Scientist: The target is 3beta-hydroxysteroid 3-dehydrogenase from Xylariales.

Target sequence: MSTKGTILLTGANGGLGVAVVRKIVSRPELAAYHGLYAVRESSSSQRLRSALRDATVGPHSHDIVSLDLTRLDAVRDVATTINARVAAGEIPPIRALILNAAYLEFEEQTWTAEGFDTSFAATYLGHWLLTLMLLQSVDRNYGRILVIGSSAHE

Starting minibinder: PEYKVDGEIDSDNEEELVDGTIEFLEKVSNGEVSEDAEELDEEEALEKVEELLLQAAENAYKRRNR

Co-folded model of the target and the binder:
């Protein structure tokens, strides 16, 4: 597998996420990392899969994982699995944990009537819980956490 | 043995967000530690992440609900 570390990116099948992945795979120093790309539904992540197929710098070790940030039980299950894989040495510790809060899509989630809408859960609670649980797998010496915030709403 | 949180809030330009993310990754790859980035313990790192995520959620809420 990769020898440098894991880059974990949420929202990886959105426009921003795919653009980031395309740049990762086109740069040898970044493509050498293991890519852990979280998407809402991995079976329908065609934009991301196309970006990964277009890699020009050789093989890029990666996994595409389904993660619905609006479901805290799903977040907990995914985080537990990732922690187990890191502890077992199946993937490297996380060197870059990228919380893409700017990827919000509102096609099916904008009509929640409870006032605690799904965009808040995806943006805040899901990412927060993911981070809390994954801290044990973040590289203690070299790990970094980035939050991408959206100001594109203007 | 602590954590570094690099929150980036950009304007409405997707290319700027992508470029900023790549600059972050290049720094990670080079092993560079910004003198401006403070090392945070677990609780401080979670609080910082919480702050940044809450700001992002408020911005999204304002756009959708005003």

All structures and binding outcomes here are computed predictions, not measurements.

What does E14K/L54V do? The binder's Glu14 hydrogen-bonds to the backbone of target Leu16, and its Leu54 rests on target Tyr124.

Colleague: It is predicted to be neutral. Lys14 loses the hydrogen bond, which seems dispensable, and the smaller Val54 still reaches Tyr124.

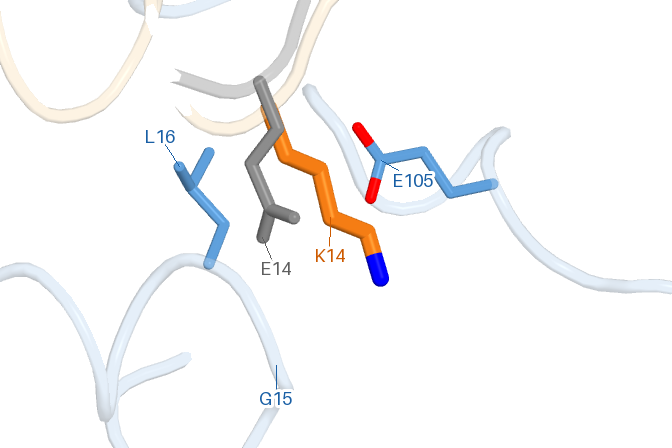
E14K near target Gly15, Leu16 and Glu105, with the old side chain gray, the new one orange and the target's residues blue. Dashes in these pictures mark polar contacts in a single prediction; the text counts only contacts that most of the models share.

Scientist: And E2Y/Y61N? The old residues only graze target Arg140 and Asp117, respectively.

Colleague: Predicted binding is about the same. Tyr2 stays peripheral, while Asn61 meets target Phe116. Neither position had much contact to lose.

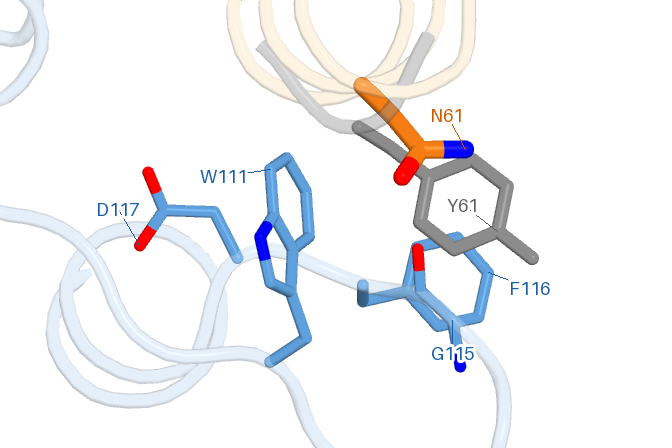
Y61N near target Trp111, Phe116 and Asp117.

Scientist: In V5L/F24M/A56L, Val5 starts against target Ile145, Phe24 against Ala96, Ile98, Arg144 and Leu146, and Ala56 just within reach of Ala101 and Gly149.

Colleague: That mutant is a far poorer predicted binder, with no reliable placement on the target. Losing the aromatic ring or crowding the interface with leucines could be responsible, but the mutations can't be separated.

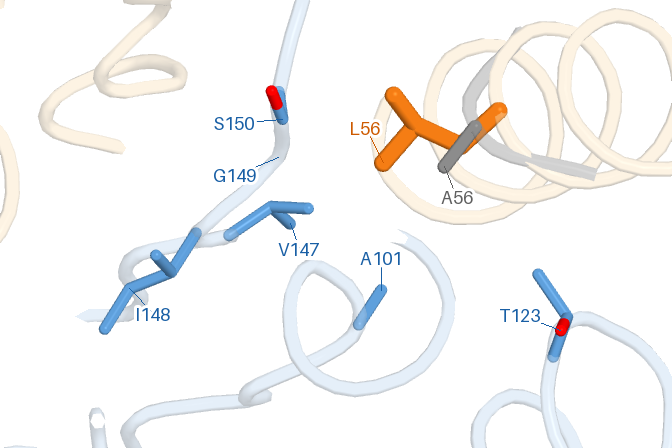
A56L near target Ala101, Val147 and Gly149.

Scientist: What about D10T/L25E? Asp10 brushes target Gly149 and Ser151, and Leu25 sits among target Ile7, Ile24, Leu30 and Ile98.

Colleague: It is predicted to diminish binding sharply, and the complex cannot be modelled with confidence. I suspect Glu25, since burying a charge among hydrocarbon side chains costs it its surrounding water.

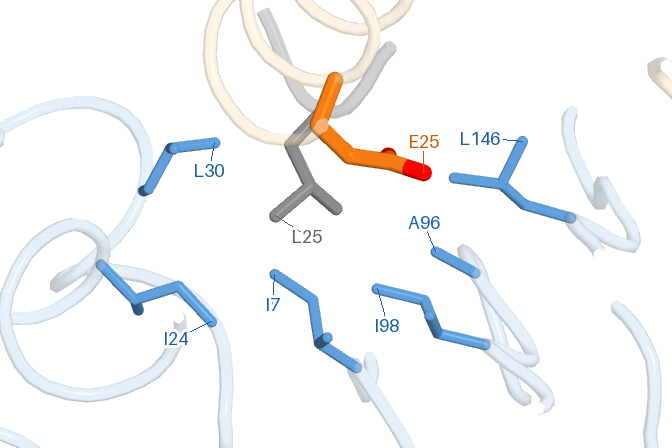
L25E near target Ile7, Ile24, Leu30 and Ile98.

Scientist: How does S29E/E32V fare? Ser29 hydrogen-bonds to target Lys4 and touches Tyr33, while Glu32's backbone bonds to target Arg144.

Colleague: It ties with the baseline by the score. The binder's Glu29 gains a salt bridge to target Lys4 and a hydrogen bond to Tyr33, but backbone bonds from binder positions 28 and 32 disappear. Gains and losses may cancel.

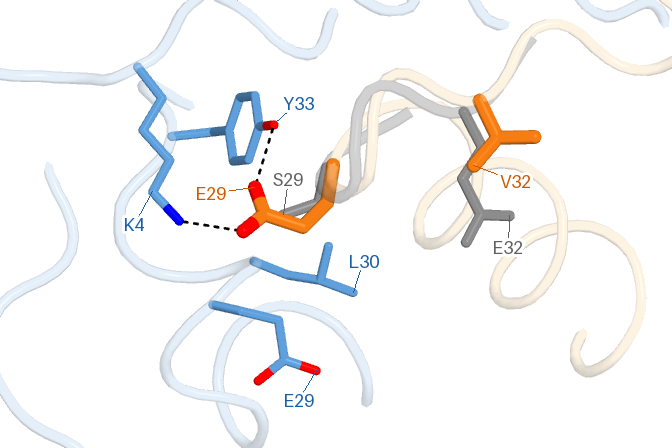
S29E/E32V, with target Lys4, Glu29 and Tyr33.

Scientist: Y3F/S29D/A57G also replaces that serine. Tyr3 lies on target Leu135 and Val138, and Ala57 on target Phe120.

Colleague: No real change is predicted. Phe3 keeps those contacts and adds target Arg140, Asp29 pairs with target Lys4, and Gly57 nearly loses Phe120. An acid suits the lysine, but the combination gains nothing.

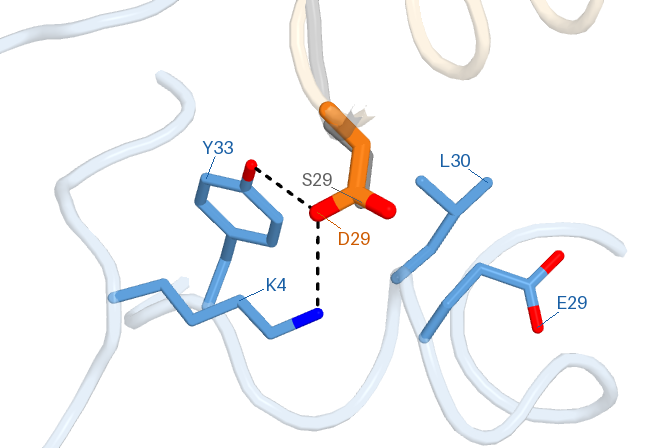
S29D near target Lys4 and Tyr33.

Scientist: And Y3V/A57T, starting from those same Tyr3 and Ala57 contacts?

Colleague: The pair is predicted to be neutral. Val3 touches target Leu135 and Ile145, and Thr57 holds on to Phe120. Position 3 apparently doesn't need a ring.

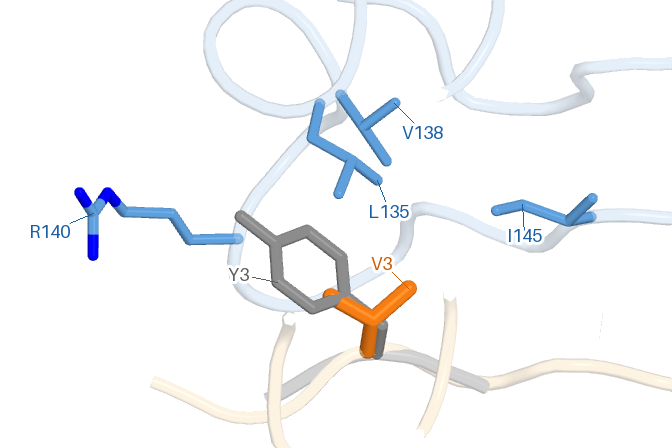
Y3V near target Leu135, Val138 and Ile145.

Scientist: Take D12L/R63Y. Asp12's backbone bonds to target Ser151, and Arg63 leans on target Ala152.

Colleague: Expected binding hardly moves. Leu12 meets target His153 instead, and Tyr63 skims target Glu154. This end of the target seems tolerant.

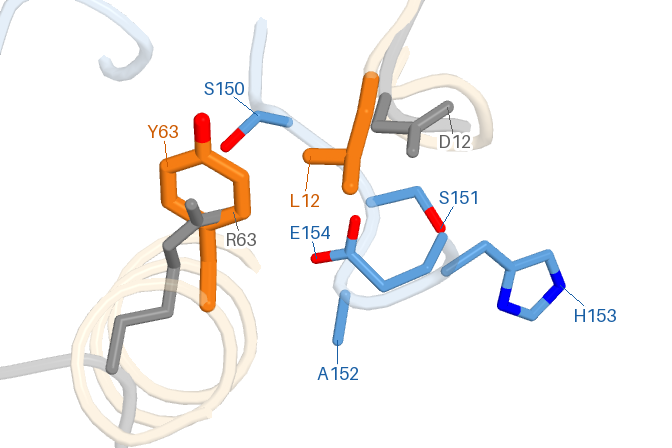
R63Y/D12L near target Ser151, Ala152, His153 and Glu154.

Scientist: What of P1Q/I22L? Pro1 scarcely reaches target Arg140, and Ile22 lies against target Lys23, Arg27 and Leu30.

Colleague: This is an equivalent predicted binder. Gln1 hydrogen-bonds to Arg140, while Leu22 retains only Lys23. An exposed bond competes with water, so it may be worth little.

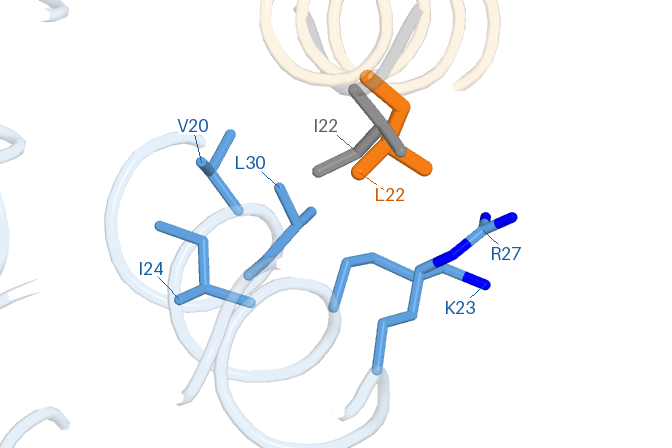
I22L near target Lys23, Arg27 and Leu30.

Scientist: In L52F/R63K, Leu52 begins on target Val147 and Arg63 on Ala152. What happens?

Colleague: It is expected neither to help nor to hurt. Phe52 stays on Val147, so there seems to be room for a ring. Lys63 forms a salt bridge with target Glu105, without evident benefit.

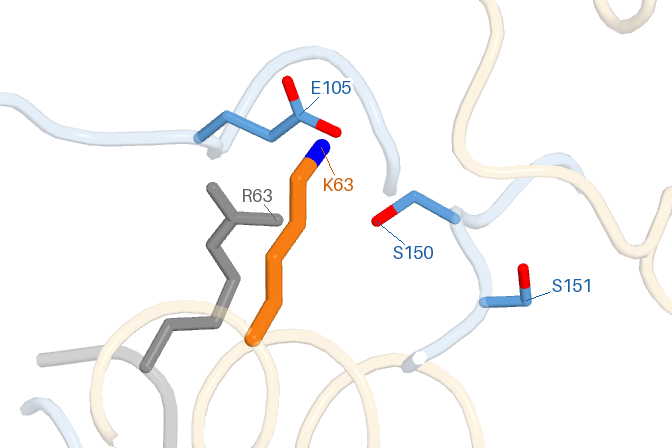
R63K near target Glu105, Ser150 and Ser151, with the old binder laid onto the new pose.

Scientist: Y3F/I22L revisits the tyrosine on target Leu135 and Val138 and the isoleucine on target Lys23, Arg27 and Leu30.

Colleague: They come out level by the score. Phe3 keeps both partners, and Leu22 keeps Lys23 and Arg27. Similar nonpolar shapes seem interchangeable here.

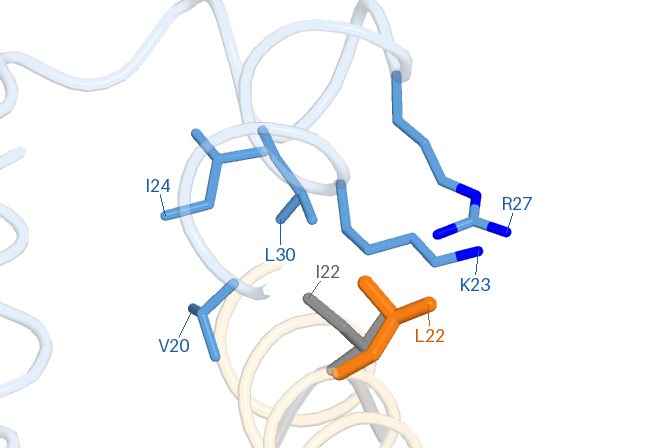
I22L beside target Val20, Lys23, Arg27 and Leu30.

Scientist: And E2N/D12N? Glu2 is at the fringe of target Arg140, and Asp12 has its backbone bond to target Ser151.

Colleague: Removing both charges is predicted to be neutral. The asparagines hardly engage the target, suggesting that neither acid is essential.

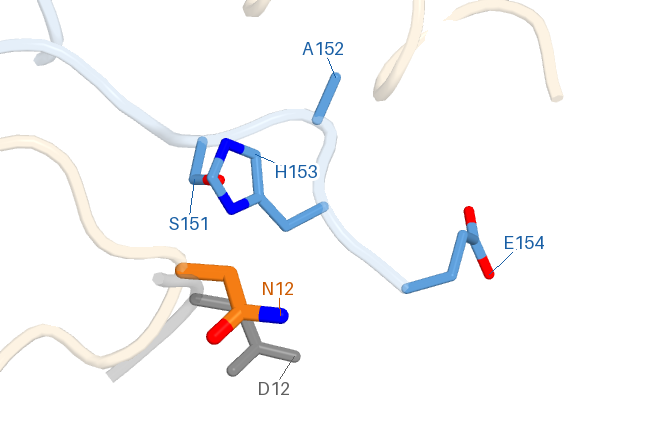
D12N near target Ser151 and His153.

Scientist: Consider S29E/E50R. Ser29 contacts target Lys4 and Tyr33. Glu50 hydrogen-bonds to target Tyr124 and lies against it and Trp128.

Colleague: This is a better predicted binder and becomes the baseline. Glu29 again bonds to target Lys4 and Tyr33. Arg50 loses the hydrogen bond but stays on both rings, which may favor a cation. S29E gave no gain alongside E32V, so Arg50 may matter, though neither mutation is isolated.

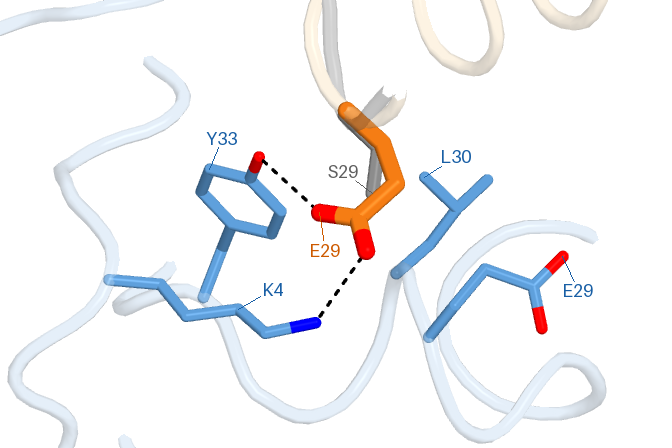
S29E near target Lys4, Glu29 and Tyr33.

Scientist: On that baseline, what does L53Q/R63S do? Leu53 nestles against target Tyr124, His127 and Trp128, and Arg63 now hydrogen-bonds to target Ser150 and Ser151.

Colleague: It is predicted to be strongly deleterious. Gln53 loses Trp128, though it touches Val147, and Ser63 loses those bonds. Earlier replacements of Arg63 were tolerated, so a polar amide in this aromatic patch is the likelier cause.

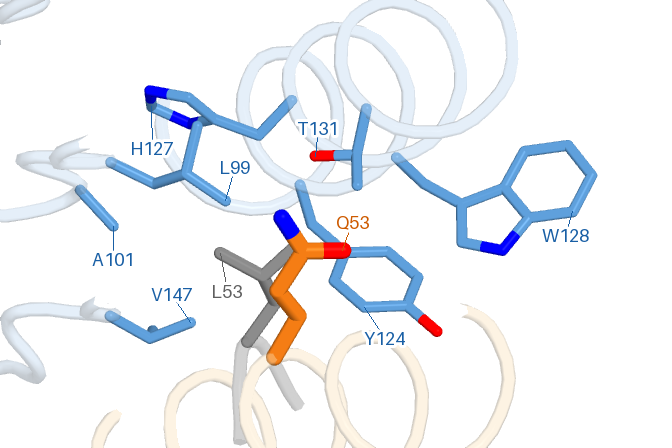
L53Q near target Tyr124, His127, Trp128 and Val147.

Scientist: How about P1Q/I9G? Pro1 has no stable partner here. Ile9 touches target Leu146 and pairs its backbone with Val147 and Gly149.

Colleague: Predicted binding is essentially unchanged. Gln1 bonds to target Arg140 and Gly9 largely lets go, but the binder's Glu8 takes over the backbone pairing, which probably compensates.

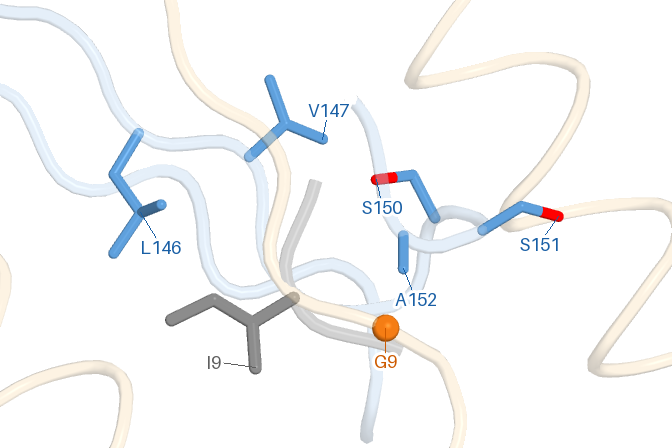
I9G near target Leu146, Val147 and Ser150.

Scientist: In D6Y/G7A/F24L, Asp6 starts with a salt bridge to target Arg144, and Gly7 pairs with target Val147's backbone. Phe24 spans target Ala96, Ile98 and Arg144 through Leu146.

Colleague: The mutant is inferior by the score. Tyr6 swaps the salt bridge for a hydrogen bond, Ala7 loses its pairing, and Leu24 reaches only Leu146. Any of these losses could contribute.

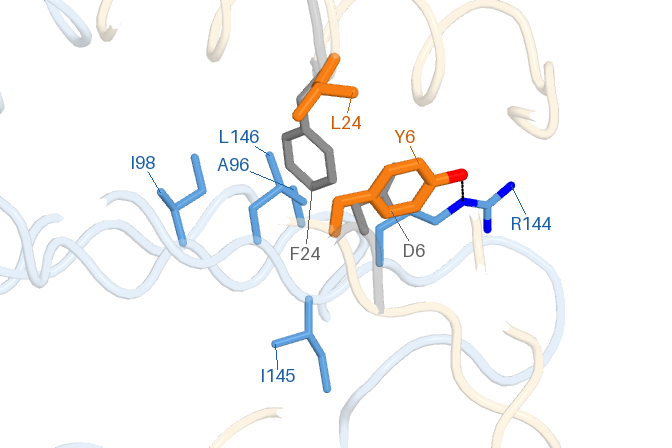
D6Y/F24L near target Ile98, Arg144 and Leu146.

Scientist: And E8L/I9V? Glu8 only skims target Val147 and Gly149, while Ile9 pairs with their backbones and touches Leu146.

Colleague: These are predicted to boost binding, and both join the baseline. Leu8 settles on target Val147 and Ile148, and Val9 preserves the isoleucine's contacts. Covering that hydrophobic strand with leucine plausibly helps, though valine may share the credit.

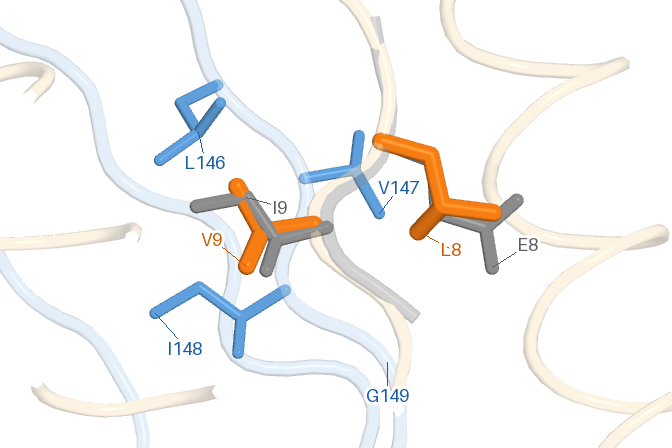
I9V/E8L along target Leu146, Val147, Ile148 and Gly149.

Scientist: What does P1Q/V33E/A37M give? Pro1 grazes target Arg140, Val33 grazes target Arg144, and Ala37 has no lasting contact.

Colleague: It is expected to help, and all three carry forward. Gln1 rests on Arg140, Glu33 remains marginal, and Met37 reaches Arg144. P1Q appeared in two neutral mutants, so methionine against the arginine's long side chain is a tempting but unproven explanation.

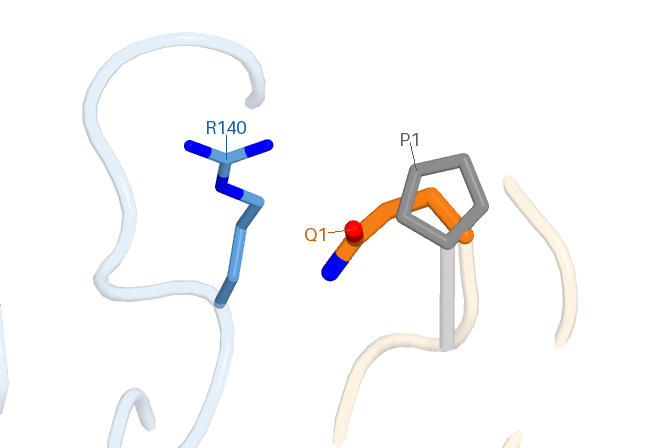
P1Q beside target Arg140.

Scientist: Then F24P/L52V/E58Q? Phe24 covers target Ala96, Ile98, Arg144 and Leu146, Leu52 touches target Val147, and Glu58 brushes target Phe116.

Colleague: That is expected to hurt badly. Pro24 loses Ala96 and Ile98, Val52 keeps Val147, and Gln58 stays peripheral. Proline probably both underfills the site and disrupts the binder's first helix.

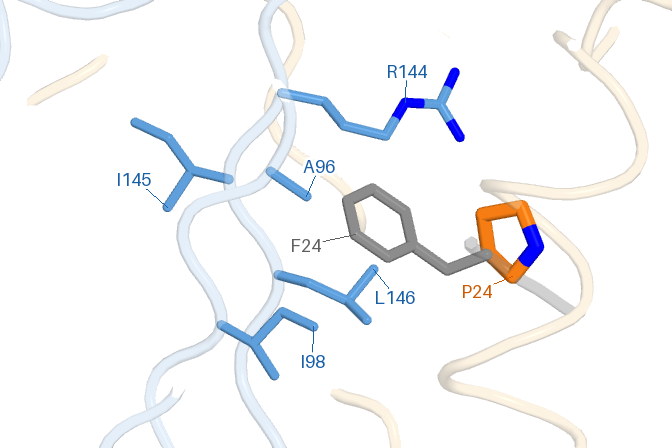
F24P near target Ala96, Ile98, Arg144 and Leu146.

Scientist: Which design is best overall?

Colleague: The one carrying P1Q/E8L/I9V/S29E/V33E/A37M/E50R. It is a far better predicted binder than the start, with a confidently modelled interface.

Final sequence: QEYKVDGLVDSDNEEELVDGTIEFLEKVENGEESEDMEELDEEEALEKVRELLLQAAENAYKRRNR

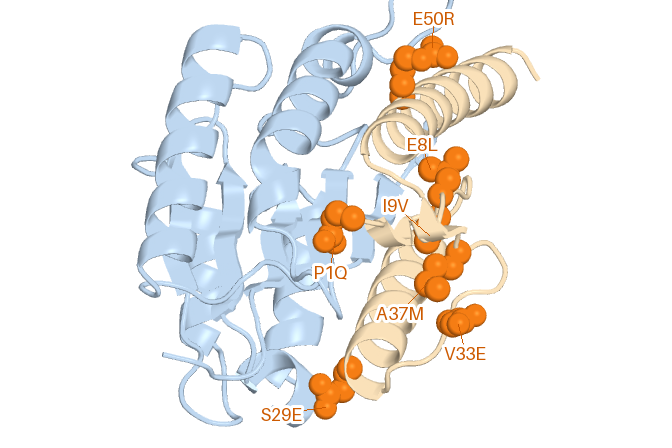
The whole final complex, with the target pale blue, the binder pale orange and side chains that differ from the start as orange spheres.

Scientist: So what does this target want from a binder?

Colleague: The predictions favor a binder whose residues 4 to 9 pair with the target's backbone from Ile145 to Gly149, with hydrophobic side chains at 8 and 9 and Asp6 facing target Arg144.

In the first helix, they favor Phe24 and Leu25 filling the nonpolar surface around target Ile98, and glutamate at 29 facing target Lys4. In the second, they favor Leu53 and Arg50 against target Tyr124 and its neighbors. Methionine at 37 may add cover for Arg144, while binder positions 2, 3, 12 and 22 tolerate the changes tried.

They argue against replacing Phe24, putting a charge at 25 or making 53 polar. Every such mutant is a poorer predicted binder, although each carries other mutations too.